# Designing a minibinder for an acidic surface

A surface crowded with aspartate and glutamate poses a chemical problem: its carboxylates are well solvated, and a binder must compensate for the water it displaces. The target here, a Halobacterial output domain-containing protein from Chloroflexota, presents such a surface along a helix and nearby loops, with arginines scattered among the acids.

Target sequence: MIRFERECRTPFSEVYTLYEDDQPQPQGRFDVHFYGRIIHATLCVSERYTTDEIQDIIADLDDELLDAIGLERDDFVVHVHQGREVGVFSGSAFEEGEEPGSEN

Starting binder, a helical design of 84 residues: MSLAEIRARKRELRAQMAPINREAMRLTRVLGSLRRQVARSGGAEKADLKAQVLTKSVERKGVRNQNDPLRAELRALMAEEAAQ

The two are predicted to dock like this:
């Protein structure tokens, strides 16, 4: 089952990290923007997910995230990308000498 | 399994998943319509429509869950095919 943890919130957008049960590594990322009555989003997920599983994730986002936080909408438009996160780059990571995420 | 046997089993699994996926897509369209109605409603009507959204979302999840074992087998066959 996919869980969603909010990483960032603005008046018109939210950013989530997706986790599977029993796994500490993130399985995807969901950036959502709400302006007017159409919700626009980008979903990035692991290459291991099939199209059917991606549709299930989108259904879960629609049913369990957007409805739960009260986002009324005429449509939910999702652009989906599959891949691996190359790394997380930040100023504080460089200051601490941390390296971006590792390669497989 | 031979490549021919793998391909035949994959076809069979997809044939079993097809009606499940069609019903899930039908429910997705129903949910989209209900959500648009929620957005344009108020009062007791909105509460009734939200209850209908919940009922249909649970129904769709039940339909989607039927694919879990089929999807697991399909993924294993695809990995075996790629290794040959």

All structures and shifts in binding described here are computed predictions rather than experimental observations. Each variant is built on the baseline, the best design so far, and compared with it. Residues belong to the binder unless identified as the target's.

## Variant 1

Problem: Met17 and Asn21 graze target Asp52. Arg40 pairs with target Asp74 but lies near target Arg37, and Ser57 rests against target Asp63. What does M17Q + N21S + R40H + S57K do?

Solution: Predicted affinity is higher, and this becomes the baseline. Gln17 still grazes target Asp52, to which Ser21 and Asn67 now hydrogen-bond. His40 hydrogen-bonds to target Asp74, while Lys57 bonds to the backbone of target Asp63 and pairs with target Asp67. Lys61 loses its salt bridge to target Glu64. Added polar bonds and less repulsion at position 40 may share the credit.

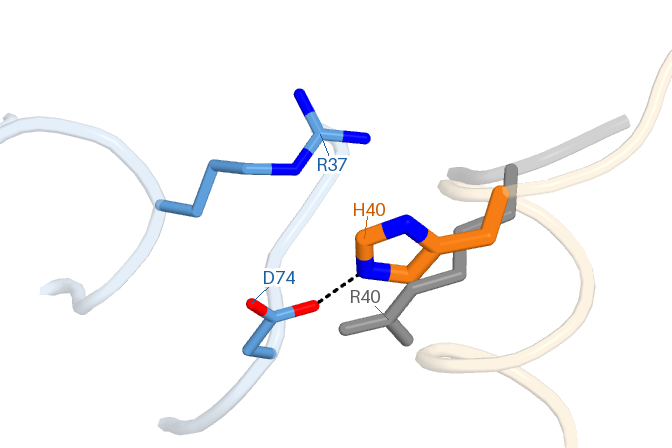
R40H beside target Arg37 and Asp74, with the old side chain gray, the new one orange and target residues blue. Here and below, any dashes link polar atoms that lie close in one sampled model; only those that persist from model to model count as bonds in the text.

## Variant 2

Problem: Arg14 and Arg29, on the first helix, have no lasting target contact. Lys57, on the second, engages target Asp63 and Asp67. How does R14F + R29A + K57R fare?

Solution: The calculation favors it, and all three changes carry forward. Arg57 keeps the lysine's partners, Phe14 and Ala29 find none, and Arg35 settles against target Asp62. Arginine's broad guanidinium group may suit these acids better, though its effect is not isolated.

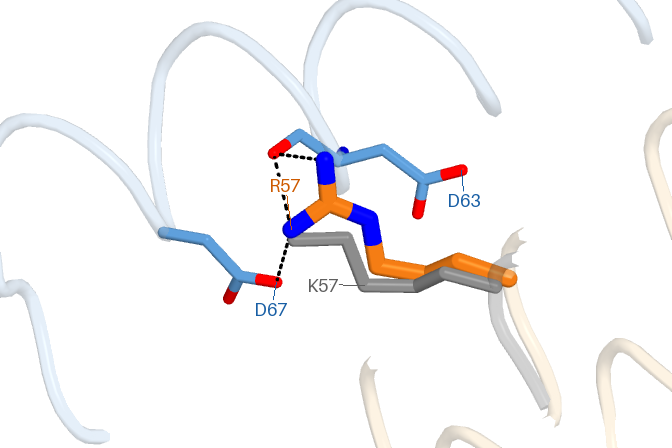
K57R with target Asp63 and Asp67.

## Variant 3

Problem: Met25 brushes target Gln55, Lys46 pairs with target Glu72, and Arg57 holds target Asp63 and Asp67. What follows from M25H + K46H + R57N?

Solution: The variant is strongly disfavored by the calculation. His25 and His46 hydrogen-bond to target Gln55 and Glu72 respectively, but Asn57 merely leans on target Asp63, and Asn67 loses its bond to target Asp52. The new hydrogen bonds probably cannot replace the salt bridges lost at positions 46 and 57.

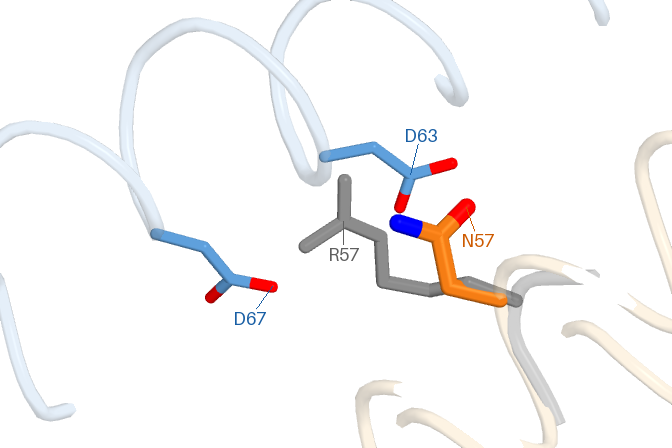
R57N beside target Asp63 and Asp67.

## Variant 4

Problem: Gln17 and Met25 lightly touch target Asp52 and Gln55 respectively, while Ala29 and Gln66 lack steady partners. What is the effect of Q17K + M25N + A29K + Q66R?

Solution: Predicted affinity is much lower, and no reliable binding arrangement emerges. Extra positive charge alone appears insufficient, even against an acidic target.

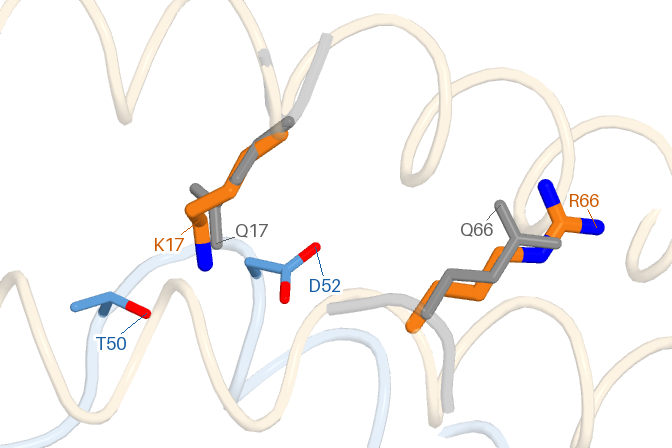
Q17K + Q66R overlaid on the baseline pose, near target Thr50 and Asp52.

## Variant 5

Problem: His40 bonds to target Asp74, Arg57 engages target Asp63 and Asp67, and Met78 lies against target Thr50. How does H40K + R57Y + M78Q compare?

Solution: It is predicted to destabilize the complex greatly, leaving the binder's placement uncertain. Tyrosine cannot reproduce arginine's salt bridge, which is one plausible contributor.

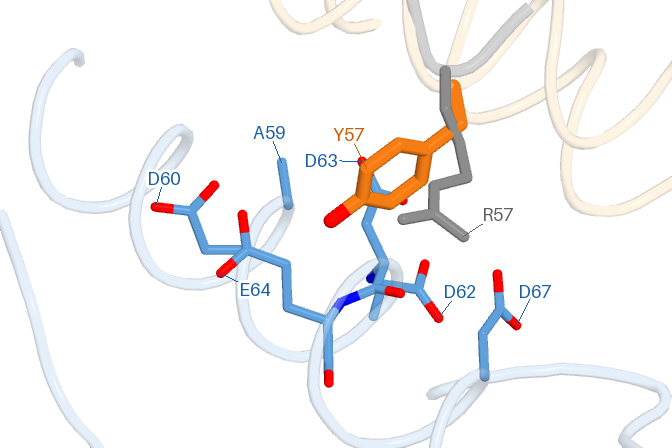
R57Y overlaid on the baseline pose, with target residues including Asp63 and Asp67.

## Variant 6

Problem: Lys10 and Asp48 make no persistent target contact, whereas Arg57 reaches target Asp63 and Asp67. What happens with K10M + D48S + R57K?

Solution: The result is far inferior by the score and cannot be placed reliably. Lysine served at position 57 in variant 1, so the known contacts do not explain a loss this large.

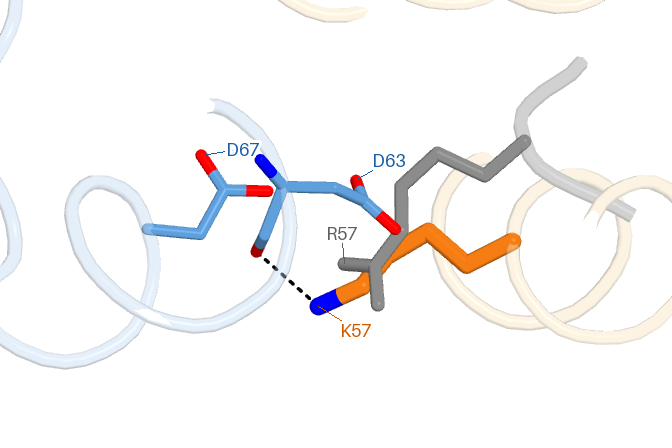
R57K with target Asp63 and Asp67.

## Variant 7

Problem: Arg71 bridges target Asp52 and Asp56 and touches target Glu53. His40 bonds to target Asp74, while Gln17 and Lys50 skim target Asp52 and Glu72 respectively. What does Q17Y + H40R + K50Y + R71N bring?

Solution: These changes are predicted to impair binding severely, and the docking is unresolved. Short, neutral asparagine is probably a poor substitute for Arg71 among the acids, although the other changes may contribute.

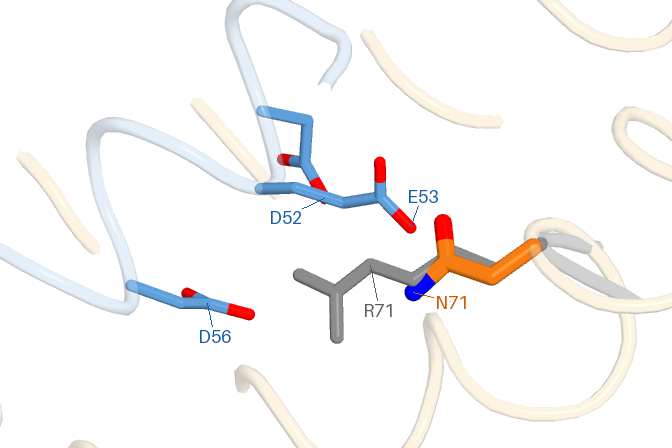
R71N overlaid on the baseline pose, near target Asp52, Glu53 and Asp56.

## Variant 8

Problem: Val38 grazes target Glu72, His40 bonds to target Asp74, and Arg57 holds target Asp63 and Asp67. Where does V38R + H40R + R57Y lead?

Solution: The calculation heavily disfavors it. The binder docks differently: Arg38 pairs with target Glu64, Arg40 has no steady partner, and Tyr57 touches target Met1 and bonds to the backbone of target Ile2. These contacts apparently fail to compensate for the original arrangement.

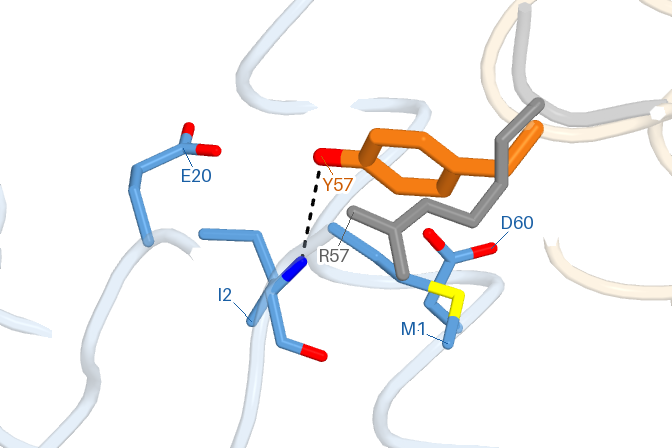
R57Y with the old binder laid onto the new pose, showing target Met1, Ile2, Glu20 and Asp60.

## Variant 9

Problem: Gln17 brushes target Asp52, Thr28 has no lasting contact, and Met78 rests on target Thr50. How does Q17M + T28D + M78N perform?

Solution: Predicted affinity falls sharply, with no dependable model of the complex. Asp28 may be repelled by the acidic surface, and Asn78 may be too short to replace methionine's packing.

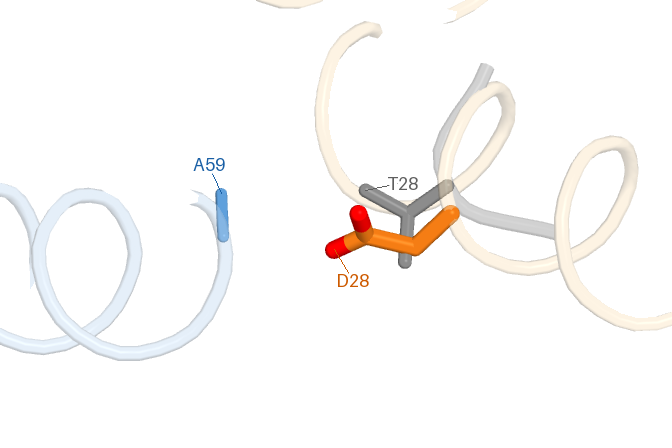
T28D overlaid on the baseline pose, near target Ala59.

## Variant 10

Problem: Arg36 lies against target Asp74, Val38 skims target Glu72, and Ala39 skims the target loop from Glu72 to Asp74. What comes of R36E + V38R + A39K?

Solution: A large destabilization is predicted, and the binder finds no clear position. Glu36 would put like charges together, while lysine could crowd the loop where alanine fits.

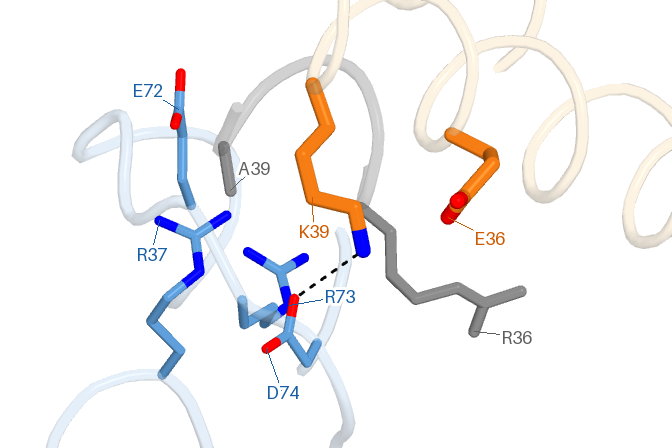
R36E + A39K with target Arg37, Glu72, Arg73 and Asp74.

## Variant 11

Problem: Arg60 touches target Ala59 and forms a salt bridge with target Asp63. Asp68 and Ala72 have no steady partners. What does R60N + D68N + A72V do?

Solution: It is predicted to improve binding and becomes the baseline. None of the new side chains steadily contacts the target. However, Arg64 picks up target Ala59 and Asp63, and Arg71 packs against target Asp56. Arg64 seems to take over from Arg60, perhaps with less crowding of positive charges, while D68N offsets the lost charge.

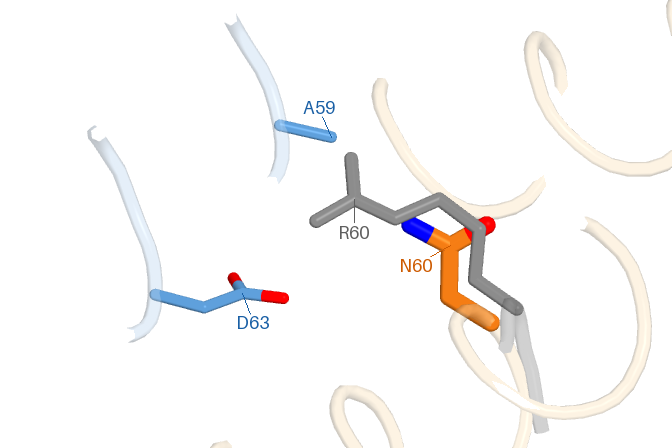
R60N beside target Ala59 and Asp63.

## Variant 12

Problem: Arg64 pairs with target Asp56, Asp60 and Asp63, and Arg57 with target Asp67. Arg36 bonds to the backbone of target Asp74, and Lys50 grazes target Glu72. How does R36H + K50I + R57M + R64E fare?

Solution: By the score it is far inferior, with no trustworthy docking. Every change removes positive charge, and Glu64 would face an aspartate cluster, making repulsion a likely factor.

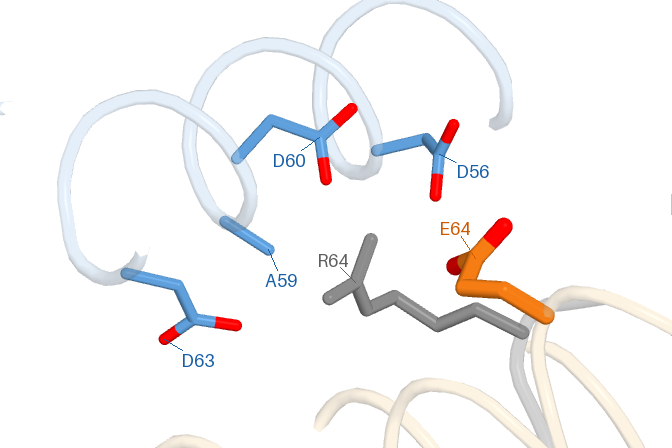
R64E overlaid on the baseline pose, with target Asp56, Ala59, Asp60 and Asp63.

## Variant 13

Problem: Gln17 now rests against target Asp52, Met25 brushes target Gln55, and the backbone of Ala39 bonds to target Arg37. What follows from Q17R + M25S + A39S?

Solution: The calculation strongly disfavors this set and yields no settled arrangement. The contacts offer little explanation, since serine could keep the backbone bond and arginine could pair with aspartate.

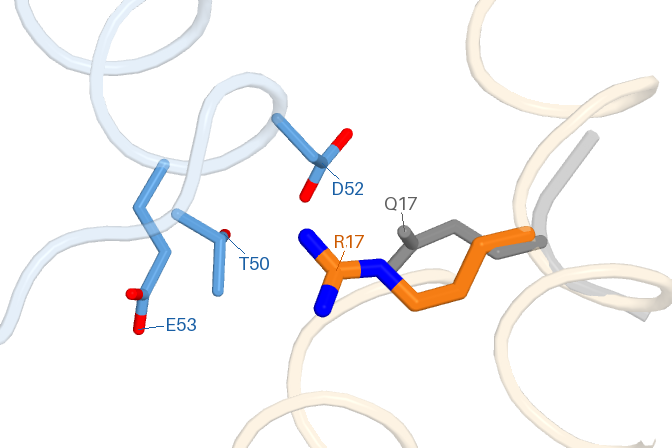
Q17R overlaid on the baseline pose, near target Thr50, Asp52 and Glu53.

## Variant 14

Problem: Gln17 touches target Asp52. Arg35 bridges target Asp62, Asp63 and Asp67, and Arg75 bridges target Glu20 and Glu53. What is the effect of Q17R + R35P + R75V?

Solution: Binding is predicted to be greatly impaired, and its geometry is uncertain. Neither proline nor valine can form salt bridges, and proline may also distort the first helix.

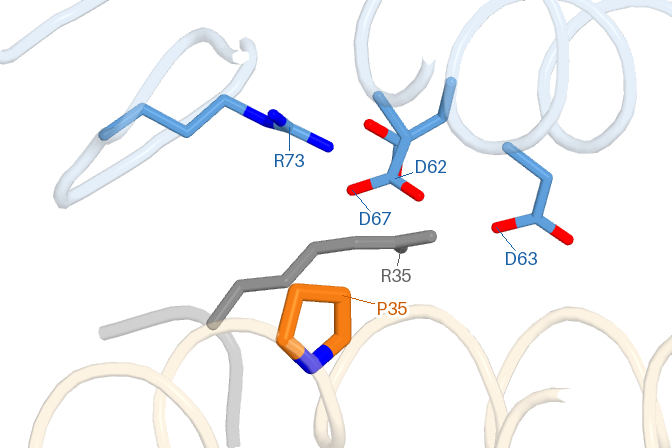
R35P with target Asp62, Asp63, Asp67 and Arg73.

## Variant 15

Problem: Arg57 pairs with target Asp67, Arg64 with target Asp56, Asp60 and Asp63, and Arg75 with target Glu20 and Glu53. How does R57Y + R64V + R75Q compare?

Solution: Its predicted affinity is far lower, and no convincing complex forms in the model. Neutralizing these positions probably removes much of the second helix's charge complementarity.

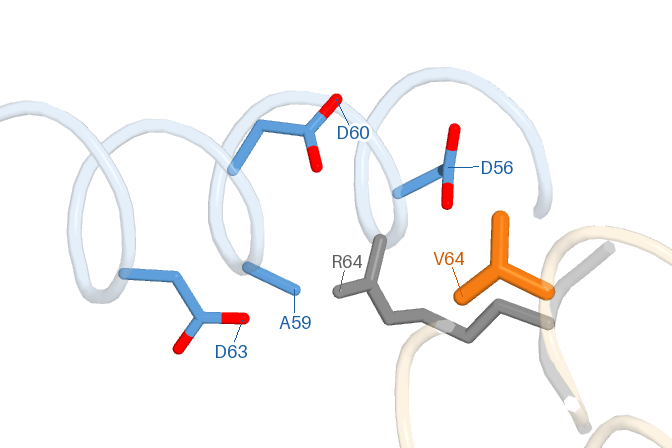
R64V overlaid on the baseline pose, with target Asp56, Ala59, Asp60 and Asp63.

## Variant 16

Problem: Gln17 touches target Asp52, Arg35 bridges target Asp62, Asp63 and Asp67, and Arg71 bridges target Asp52 and Asp56. What happens with Q17D + R35P + R71K?

Solution: The changes are predicted to destabilize the complex severely, and placement is unreliable. Lys71 preserves charge, but Asp17 would face another acid, and Pro35 likely costs both salt bridges and helix stability.

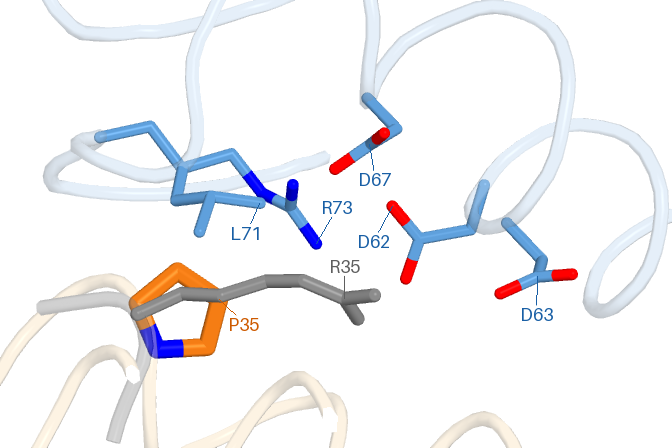
R35P amid target Asp62, Asp63, Asp67, Leu71 and Arg73.

## Variant 17

Problem: Asp48 and Asn60 lack steady contacts, while Arg57 engages target Asp63 and Asp67. What does D48S + R57K + N60R bring?

Solution: The variant is inferior by the score. Yet Lys57 keeps the same partners, Arg60 regains target Ala59 and Asp63, and Ser48 stays unengaged. The contacts alone do not explain the decline, though it fits the preferences for Arg57 and Asn60 suggested by variants 2 and 11.

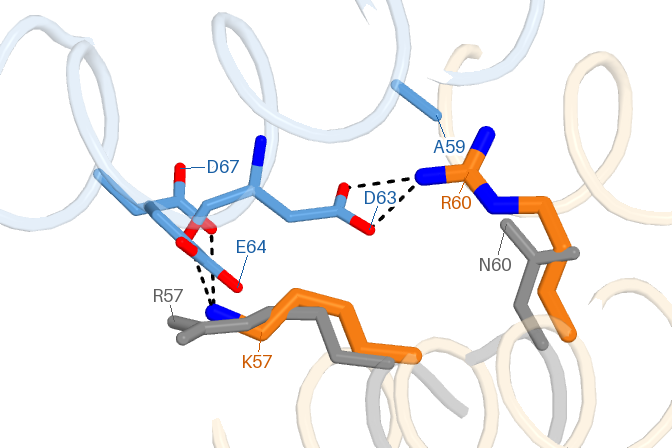
R57K + N60R with target Ala59, Asp63, Glu64 and Asp67.

## Variant 18

Problem: Ile20 and Val30 have no persistent target contact. His40 hydrogen-bonds to target Arg37 and Asp74, also packing against the former. Where does I20L + V30E + H40R lead?

Solution: It is heavily disfavored by the calculation. Arg40 pairs with target Asp74 but sits near target Arg37, probably trading a useful bond for repulsion. Leu20 and Glu30 find no partners, and Gln17 and Asn67 lose their hold on target Asp52.

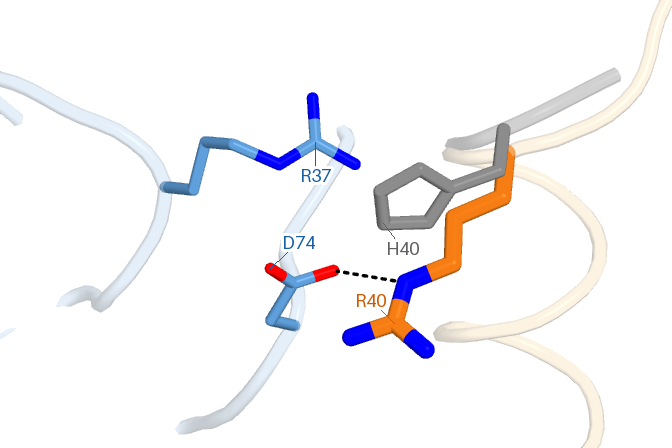
H40R beside target Arg37 and Asp74.

## Variant 19

Problem: Met25 grazes target Gln55, and Arg36 bonds to the backbone of target Asp74. His40 links target Arg37 and Asp74, and Arg75 bridges target Glu20 and Glu53. How does M25L + R36K + H40F + R75S perform?

Solution: Predicted affinity is much lower, with no well-defined complex. Phenylalanine lacks histidine's hydrogen-bonding atoms and serine lacks arginine's charge and reach, so both ends of the interface may suffer.

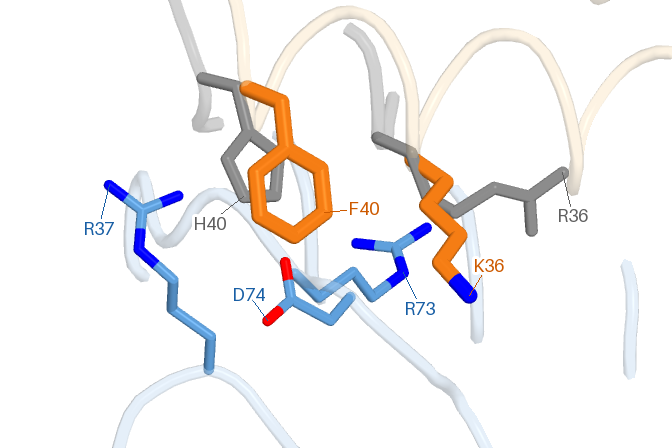
R36K + H40F with target Arg37, Arg73 and Asp74.

## What this target wants from a binder

The best design is variant 11, which is far superior to the start by the score and has a confidently predicted interface. It carries R14F + M17Q + N21S + R29A + R40H + S57R + R60N + D68N + A72V.

Final sequence: MSLAEIRARKRELFAQQAPISREAMRLTAVLGSLRRQVAHSGGAEKADLKAQVLTKRVENKGVRNQNNPLRVELRALMAEEAAQ

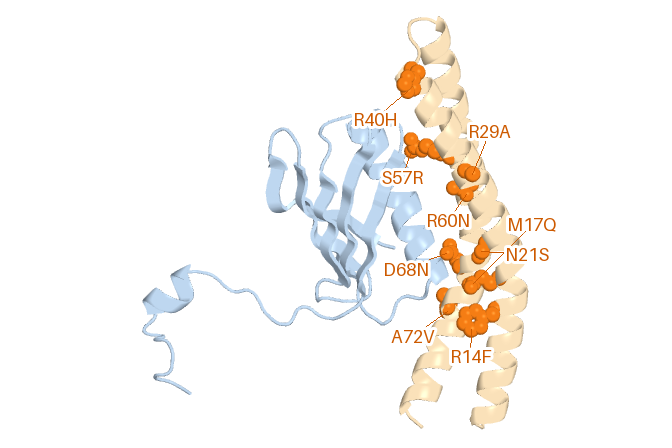
The final complex, with the target pale blue, the binder pale orange and side chains that differ from the start as orange spheres.

The predictions favor long, positive side chains aligned with the target's acids. Arg35 faces target Asp62, Asp63 and Asp67, while Arg57, Arg64, Arg71 and Arg75 track the target helix from Asp67 to Glu53. Lys46 and Lys61 add salt bridges to target Glu72 and Asp60 respectively.

Where the target's charges are mixed, the favored design uses His40 to hydrogen-bond to target Arg37 and Asp74, alongside small Ala39 and the backbone-binding Arg36. Neutral, polar Gln17, Ser21 and Asn67 surround target Asp52, and Met78 covers target Thr50.

The calculation disfavors variants that strip out the central arginines, set acid against acid, put proline at position 35 or replace His40. Because the changes come in groups, these individual preferences remain inferences. Together they suggest that positive charge helps when it is well placed, and that simply adding more does not raise predicted affinity.